The target was an antibiotic biosynthesis monooxygenase from Bacillaceae.

Target sequence: MNIYLTSGTYDYLGKKYESKFSNETLLLMQEEASDRAILLHESQAPSFFQEPRSYDILFSYGMLENKGFITMNHIPVSEENKPVFEHKMMKYFTSIPNKTMTAIRFLRPAKGDTYILFCLWEEKANYIKWKQHEANVEAPIGKSNEKSWNSSQHSIFNGKPYFVQLTIPNEEKA

Starting minibinder: MSEVDAFADRMEAQVPNVTPDMFLPFLIKFGELLTDFIRENGDPDSEESQRLVDRMSDLLIKKLDSPAFNN

Predicted complex (target, then binder):
Amino acid sequence: MNIYLTSGTYDYLGKKYESKFSNETLLLMQEEASDRAILLHESQAPSFFQEPRSYDILFSYGMLENKGFITMNHIPVSEENKPVFEHKMMKYFTSIPNKTMTAIRFLRPAKGDTYILFCLWEEKANYIKWKQHEANVEAPIGKSNEKSWNSSQHSIFNGKPYFVQLTIPNEEKA
Amino acid sequence: MSEVDAFADRMEAQVPNVTPDMFLPFLIKFGELLTDFIRENGDPDSEESQRLVDRMSDLLIKKLDSPAFNN
């Protein structure tokens, strides 16, 4: 079982793969604070994307429902550390009895060095509540009270290892 | 000398306190803080930012390989 990702704008990806949505596990996800979207395909078959980012699923929990909020952690791992990282993460995930997320996918890249931890949440509020109660990590003293005019220069996120937040838009709001 | 080094030192100082039950929350929050810091204080495409990401990833791997996570 594999995960395939492709990026583009929401409308472009939706139109390009419109005929595939009824018969495939496809999640079209809108990135927050961006015009970027990511289309995720879960399948045993080869990808039908033109330029897929391809991943093996090392750990899978829950069903990929076509609704909710997504977090994606990008974790670059040197070649020398990959066996230890994969082994320890697999052992860790199999030992956790309960999860607040509705789905989890731990993804090994087919090419390159960046793993993805994909988490599906029922709503963004669930992620925020979980973050506030479960994560005991203090931000460094933030000098971010000042608005940074340079923070608007984020057009260069292609291929960067970073944390991404996405939402699956709900069609019922029409 | 650099805010990058100060950020890295403060994040590293929190790693010893992470227990196995906290690792998944820690991993996700850690990635969010790192991303926010780079966006506010750096250039995501720079070699300095990439080295920071690599250092932070090595800390996570080292924590996973620690005795507390192997018992």

All structures and binding effects were computed, not measured.

The first candidate carried D54R in the binder's helix 3, where Asp54 had no steady target contact. Predicted affinity after the mutation improved. Arg54 formed a salt bridge with target Asp113 and the pose shifted; matching that acidic neighbour with a positive charge probably helped. This became the baseline.

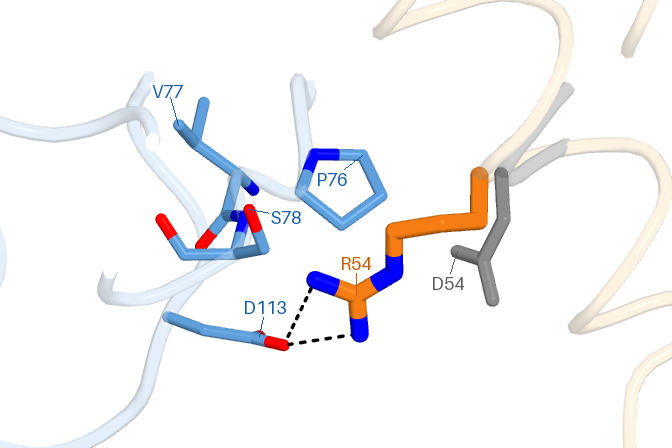
D54R near target Pro76 and Asp113, with the old side chain gray, the new one orange and target residues blue. Here and below, any dashes link polar atoms that lie close in one sampled model; the text follows the consensus of the predictions, so the two can differ.

R39K, I61Q and F69L came together. Arg39 had grazed target Phe163, Ile61 had rested against target Val77, Asn81 and Phe85, and the loop residue Phe69 against target Tyr92. Relative to the baseline, computed affinity decreased sharply, and the set was dropped. No reliable pose emerged. Polar glutamine may have suited the largely hydrophobic patch poorly, but no mutation was isolated.

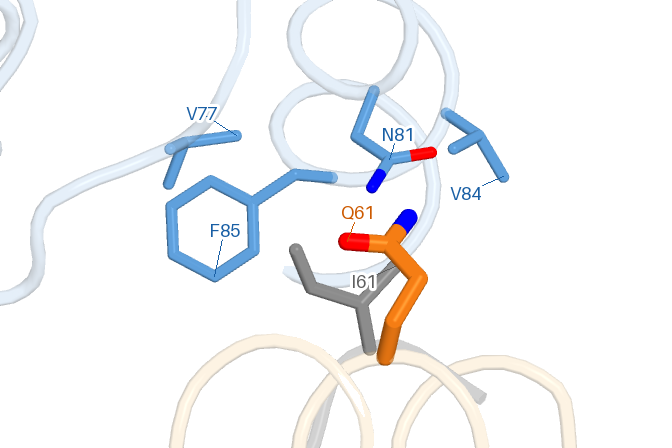
I61Q overlaid on the earlier pose, near target Val77, Asn81 and Phe85.

The next candidate paired L64R with F69I. Leu64, in helix 3, had touched target Lys88 and Met89, and Phe69 target Tyr92. Once both were introduced, the modelled interaction weakened greatly, and neither was kept. The binder could not be placed with confidence. Arginine beside a lysine might have been repelled, and losing the aromatic ring could also have mattered.

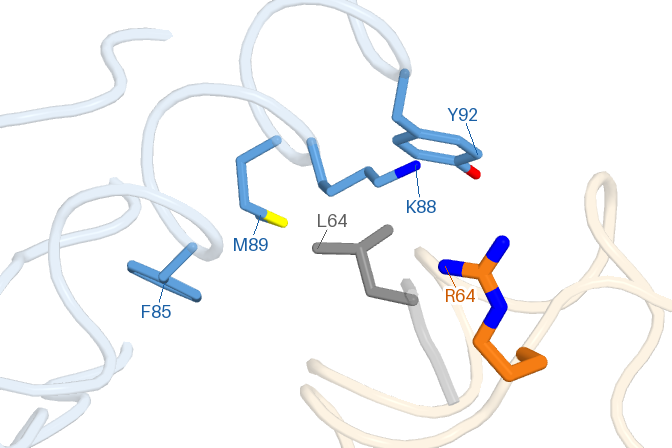
L64R overlaid on the earlier pose, near target Lys88 and Met89.

V53I enlarged a helix 3 residue that lay against target Pro76 and Tyr162. With it, the binder was predicted to grip about the same, so valine stayed. Ile53 retained target Pro76 but exchanged Tyr162 for Val77, apparently an even trade of hydrophobic contacts.

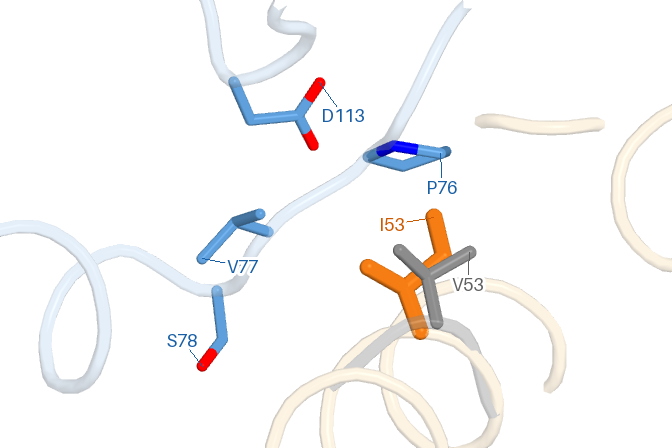
V53I near target Pro76 and Val77, with the old binder overlaid on the new pose.

P25G and L27I in helix 2 were combined with I61L. Pro25 had contacted target Trp130, Glu134 and Ala135; Leu27, target Asn73, Ile75 and Met89; and Ile61, the patch around target Phe85. The complex was expected to hold about as tightly as the baseline, which stood. Gly25 only brushed target Trp130, Ile27 lost target Ile75 but kept its backbone hydrogen bond to Asn73, and Leu61 swapped target Val77 for Val84. The contacts did not explain why thinner packing cost so little.

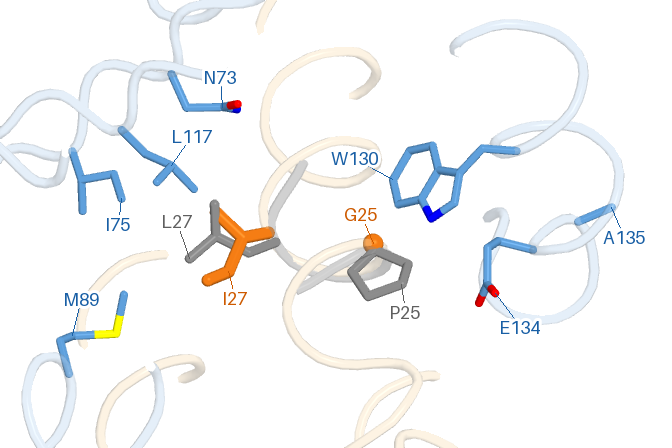
L27I and P25G near target Asn73, Ile75, Met89 and Trp130.

I38Q and L64W replaced Ile38, which had touched target Tyr162, and Leu64, which had touched target Lys88 and Met89. Predicted affinity afterwards was reduced, and the pair was discarded. With the pose uncertain, lost hydrophobic contact and crowding by tryptophan remained only possible causes.

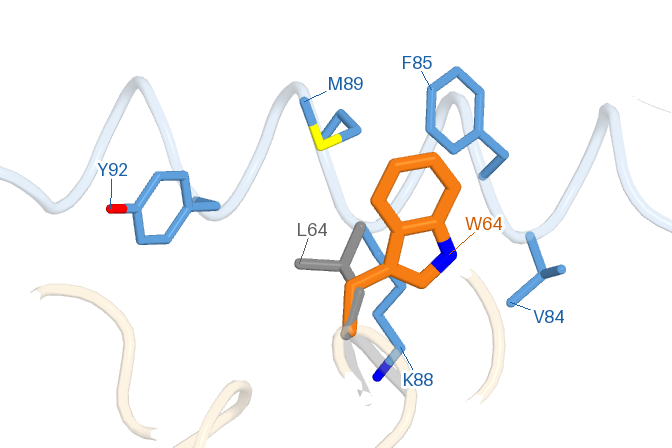
L64W overlaid on the earlier pose, near target Phe85, Lys88 and Met89.

F26I and Q50E followed. Phe26, in helix 2, had leaned on target Val137, while Gln50, in helix 3, had no lasting partner. Computed affinity stayed near that of the baseline, which was retained. In a different pose, Ile26 made no steady contact and Glu50 only skimmed target Lys160, suggesting that neither position contributed much.

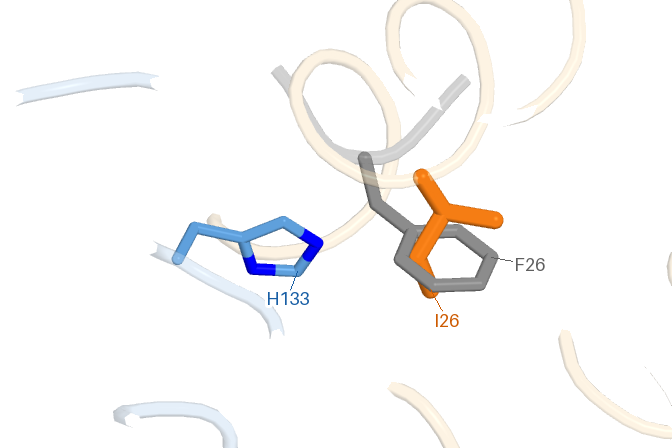
F26I near target His133, with the old binder overlaid on the new pose.

R54D and F69M altered the binder's salt-bridge partner for target Asp113 and its ring against target Tyr92. Once they were introduced, the predicted interaction weakened severely, and both were rejected. No dependable pose was found. Since the starting design had docked with Asp54, suspicion fell on F69M or the combination.

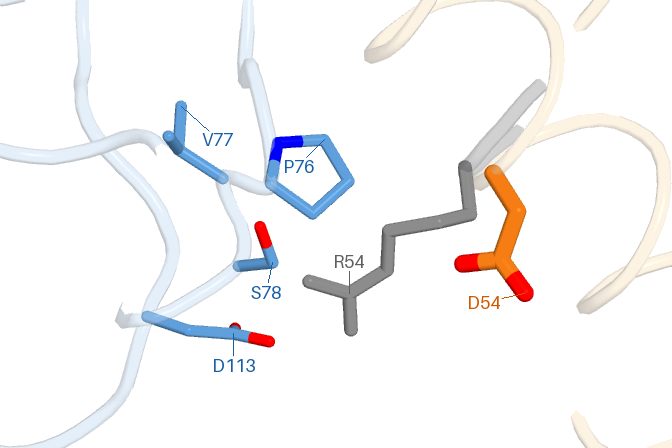
R54D overlaid on the earlier pose, near target Ser78 and Asp113.

Another candidate combined Q14D, E40D and F69Y. Gln14, in helix 1, had hydrogen-bonded to the backbone of target Glu138; Glu40 had brushed target Lys147, Trp149 and Ser151; and Phe69 had met target Tyr92. This binder was predicted to grip far worse and was set aside. Its placement was unresolved. Aspartate near target Glu138, or an added hydroxyl at binder position 69, might have been unfavorable.

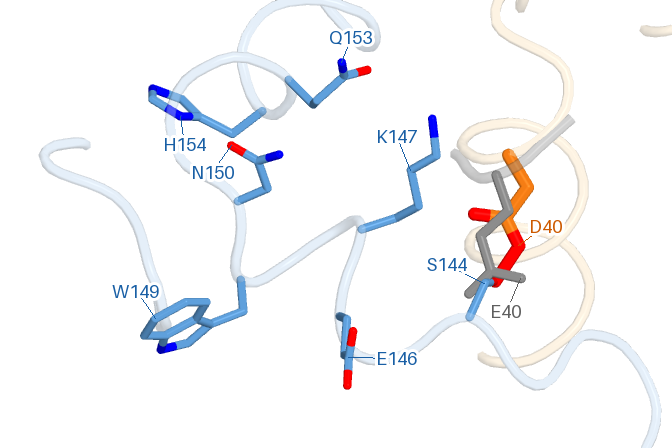
E40D near target Lys147, Trp149 and Asn150.

F37I, R39A and D65H were tried together. Phe37 had no regular target contact, Arg39 had grazed target Phe163, and Asp65, in helix 3, had touched target Val84 and formed a salt bridge with Lys88. The modelled complex bound far less tightly than the baseline, which stood. There was no trustworthy pose; losing the salt bridge was a plausible but unisolated cause.

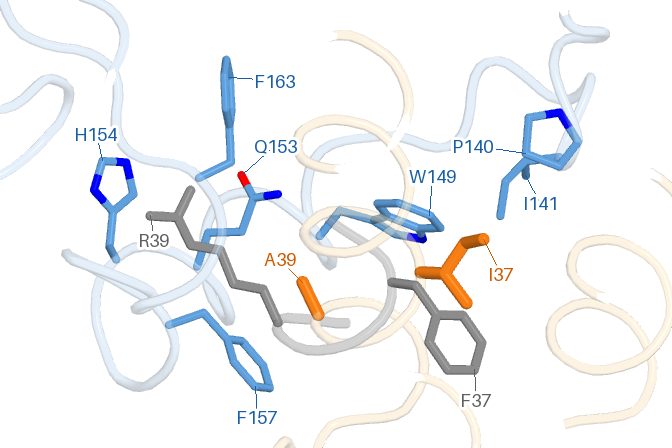
R39A and F37I near target Trp149, Phe157 and Phe163.

F37Y alone added a hydroxyl to a helix 2 ring without a steady target partner. Predicted affinity after the mutation was essentially unchanged, and it was not kept. Tyr37 also stayed off the target, which probably explained the indifference.

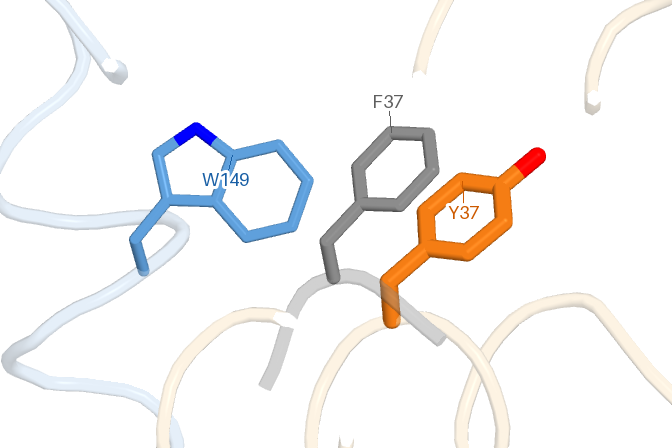
F37Y near target Trp149.

M22Q and P25A both lay in helix 2. Met22 had no persistent target contact, whereas Pro25 sat against target Trp130, Glu134 and Ala135. Computed affinity increased over the baseline, and both mutations were carried forward. Ala25 kept the same partners, and Gln22 lightly touched target Glu134. The contacts explained little, though replacing proline may have steadied the helix.

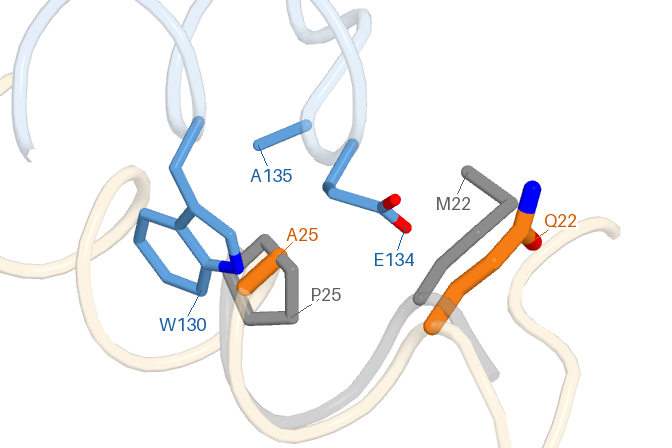
P25A and M22Q near target Trp130, Glu134 and Ala135.

E32I and T35I lay further along helix 2. Glu32 had formed a salt bridge with target Lys131 and touched Phe163, whose backbone hydrogen-bonded to binder Thr35. Once the pair was introduced, the modelled interaction strengthened, giving a new baseline. In a shifted pose, Ile32 met target Ser148, Trp149 and Phe163, and Ile35 met target Pro76, Phe157 and Tyr162. Hydrophobic packing on this aromatic surface seemed to outweigh the lost polar bonds.

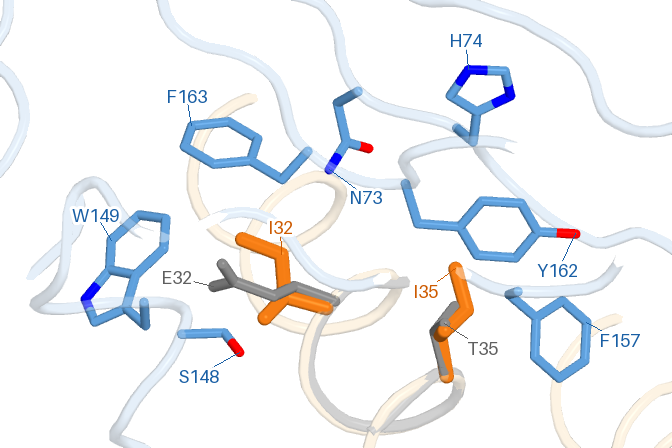
E32I and T35I near target Trp149, Phe157, Tyr162 and Phe163, with the old binder overlaid on the new pose.

I28F, I35T and I61L came next. Ile28, in helix 2, had contacted target Asn73, Leu117, Trp130, Trp149 and Phe163; Ile35, target Pro76, Phe157 and Tyr162; and Ile61, target Asn81, Val84 and Phe85. With these mutations, the binder was predicted to grip better and became the baseline. The pose shifted again, setting Phe28 among target Thr71, Asn73, Trp121, Tyr127, Trp130 and Phe163. Thr35 regained its hydrogen bond to the target backbone, and Leu61 touched target Asn81 and Phe85. The larger ring plausibly filled an aromatic pocket, although the credit could not be divided.

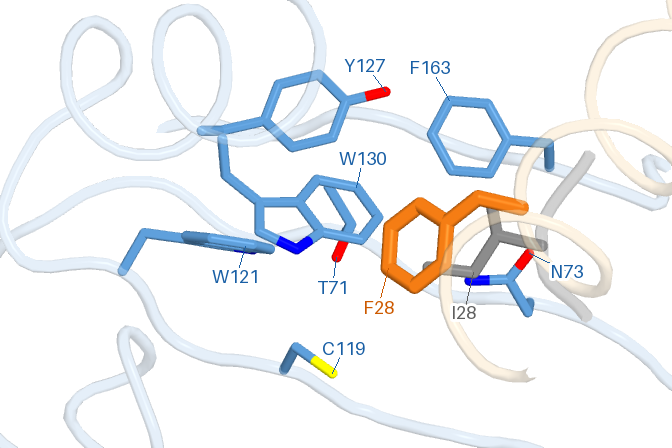
I28F among target Trp121, Tyr127, Trp130 and Phe163.

Q22Y changed a residue that by then had no steady target contact. The variant complex was expected to bind far less tightly than the baseline, so glutamine stayed. No convincing pose remained, and the earlier contacts did not explain the loss. The bulky ring may have disturbed the seating of helix 2.

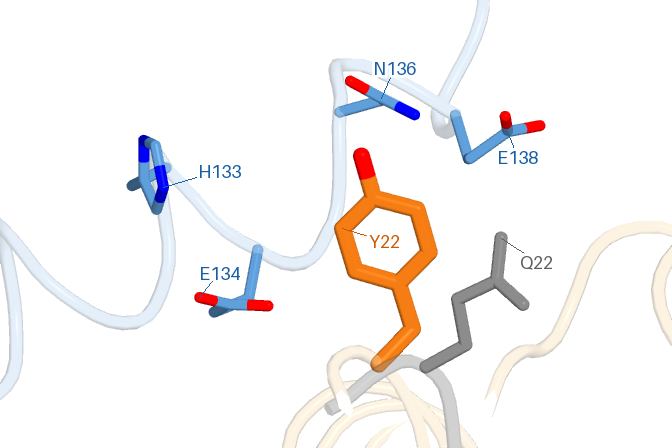
Q22Y near target His133, Glu134 and Glu138.

D21E and G31A were paired in helix 2. Asp21 had sat near the like charge of target Glu134, and Gly31 had just reached target Asn73, Tyr162 and Phe163. Predicted affinity afterwards was greatly reduced, and the baseline was kept. Glu21 grazed target Tyr92, and Ala31 pressed on target Phe163. Even a methyl group may have hindered the helix's close approach, though D21E could have contributed.

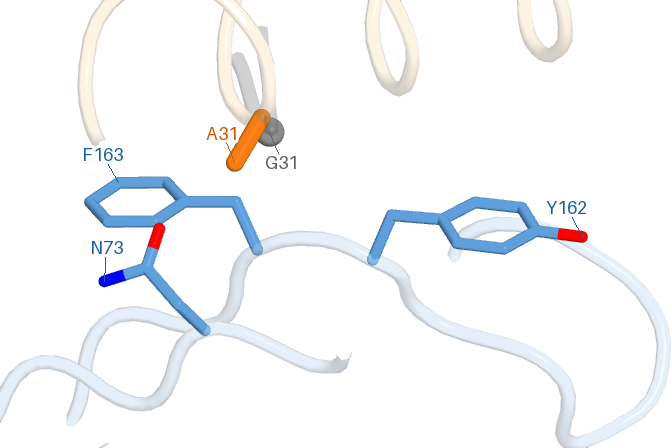
G31A near target Asn73, Tyr162 and Phe163.

F26T, G31A and I32E formed another candidate. Phe26 no longer had a steady partner, Gly31 lay close to target Phe163, and Ile32 rested on that ring. Against the baseline, computed affinity decreased steeply, and the set was dropped. In a shifted pose, Thr26 touched target Val137, Ala31 met target Phe163, and Glu32 bonded to target Tyr127 and Lys131, while binder Phe23 lost target Met89 and Tyr92. Earlier designs had tolerated Glu32 and a change at position 26, so G31A was the likeliest cause, although it was never tested alone.

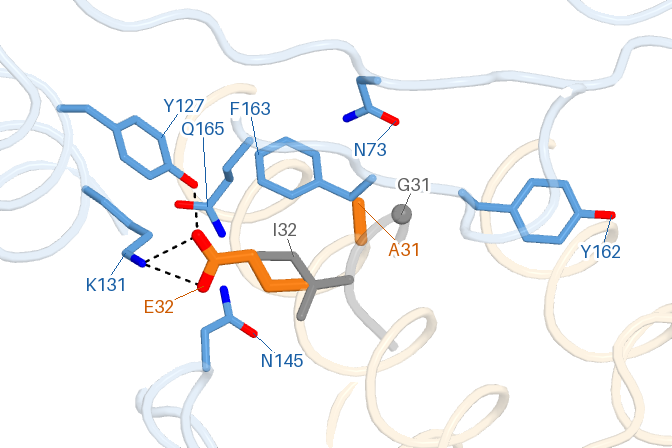
I32E and G31A near target Tyr127, Lys131 and Phe163.

The best design overall carried M22Q, P25A, I28F, E32I, D54R and I61L. It had a confidently modelled interface and was predicted to bind far better than the start.

Final sequence: MSEVDAFADRMEAQVPNVTPDQFLAFLFKFGILLTDFIRENGDPDSEESQRLVRRMSDLLLKKLDSPAFNN

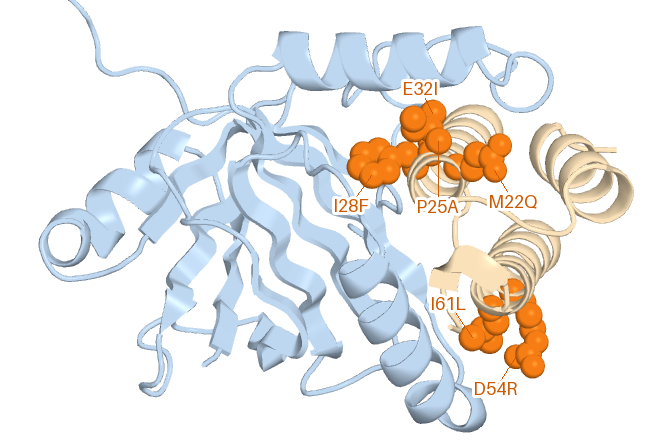
The final complex, with the target pale blue, the binder pale orange and side chains that differ from the start as orange spheres.

The predictions favored a largely hydrophobic helix 2 face: Phe28 in the target's aromatic pocket, Ile32 on target Phe163, Leu24 and a small Ala25 on target Trp130, Leu27 on target Ile75, and Phe23 on target Met89 and Tyr92. Thr35 added a hydrogen bond to the target backbone. In helix 3, they favored aliphatic side chains at 53, 61 and 64, with Asp65 opposite target Lys88. Arg54 helped when introduced, although its salt bridge was absent from the final interface.

The predictions disfavored tyrosine at binder position 22. Less certainly, because these mutations always came with others, they also argued against enlarging Gly31, replacing Asp65 or Phe69, and placing glutamine at 61 or arginine or tryptophan at 64.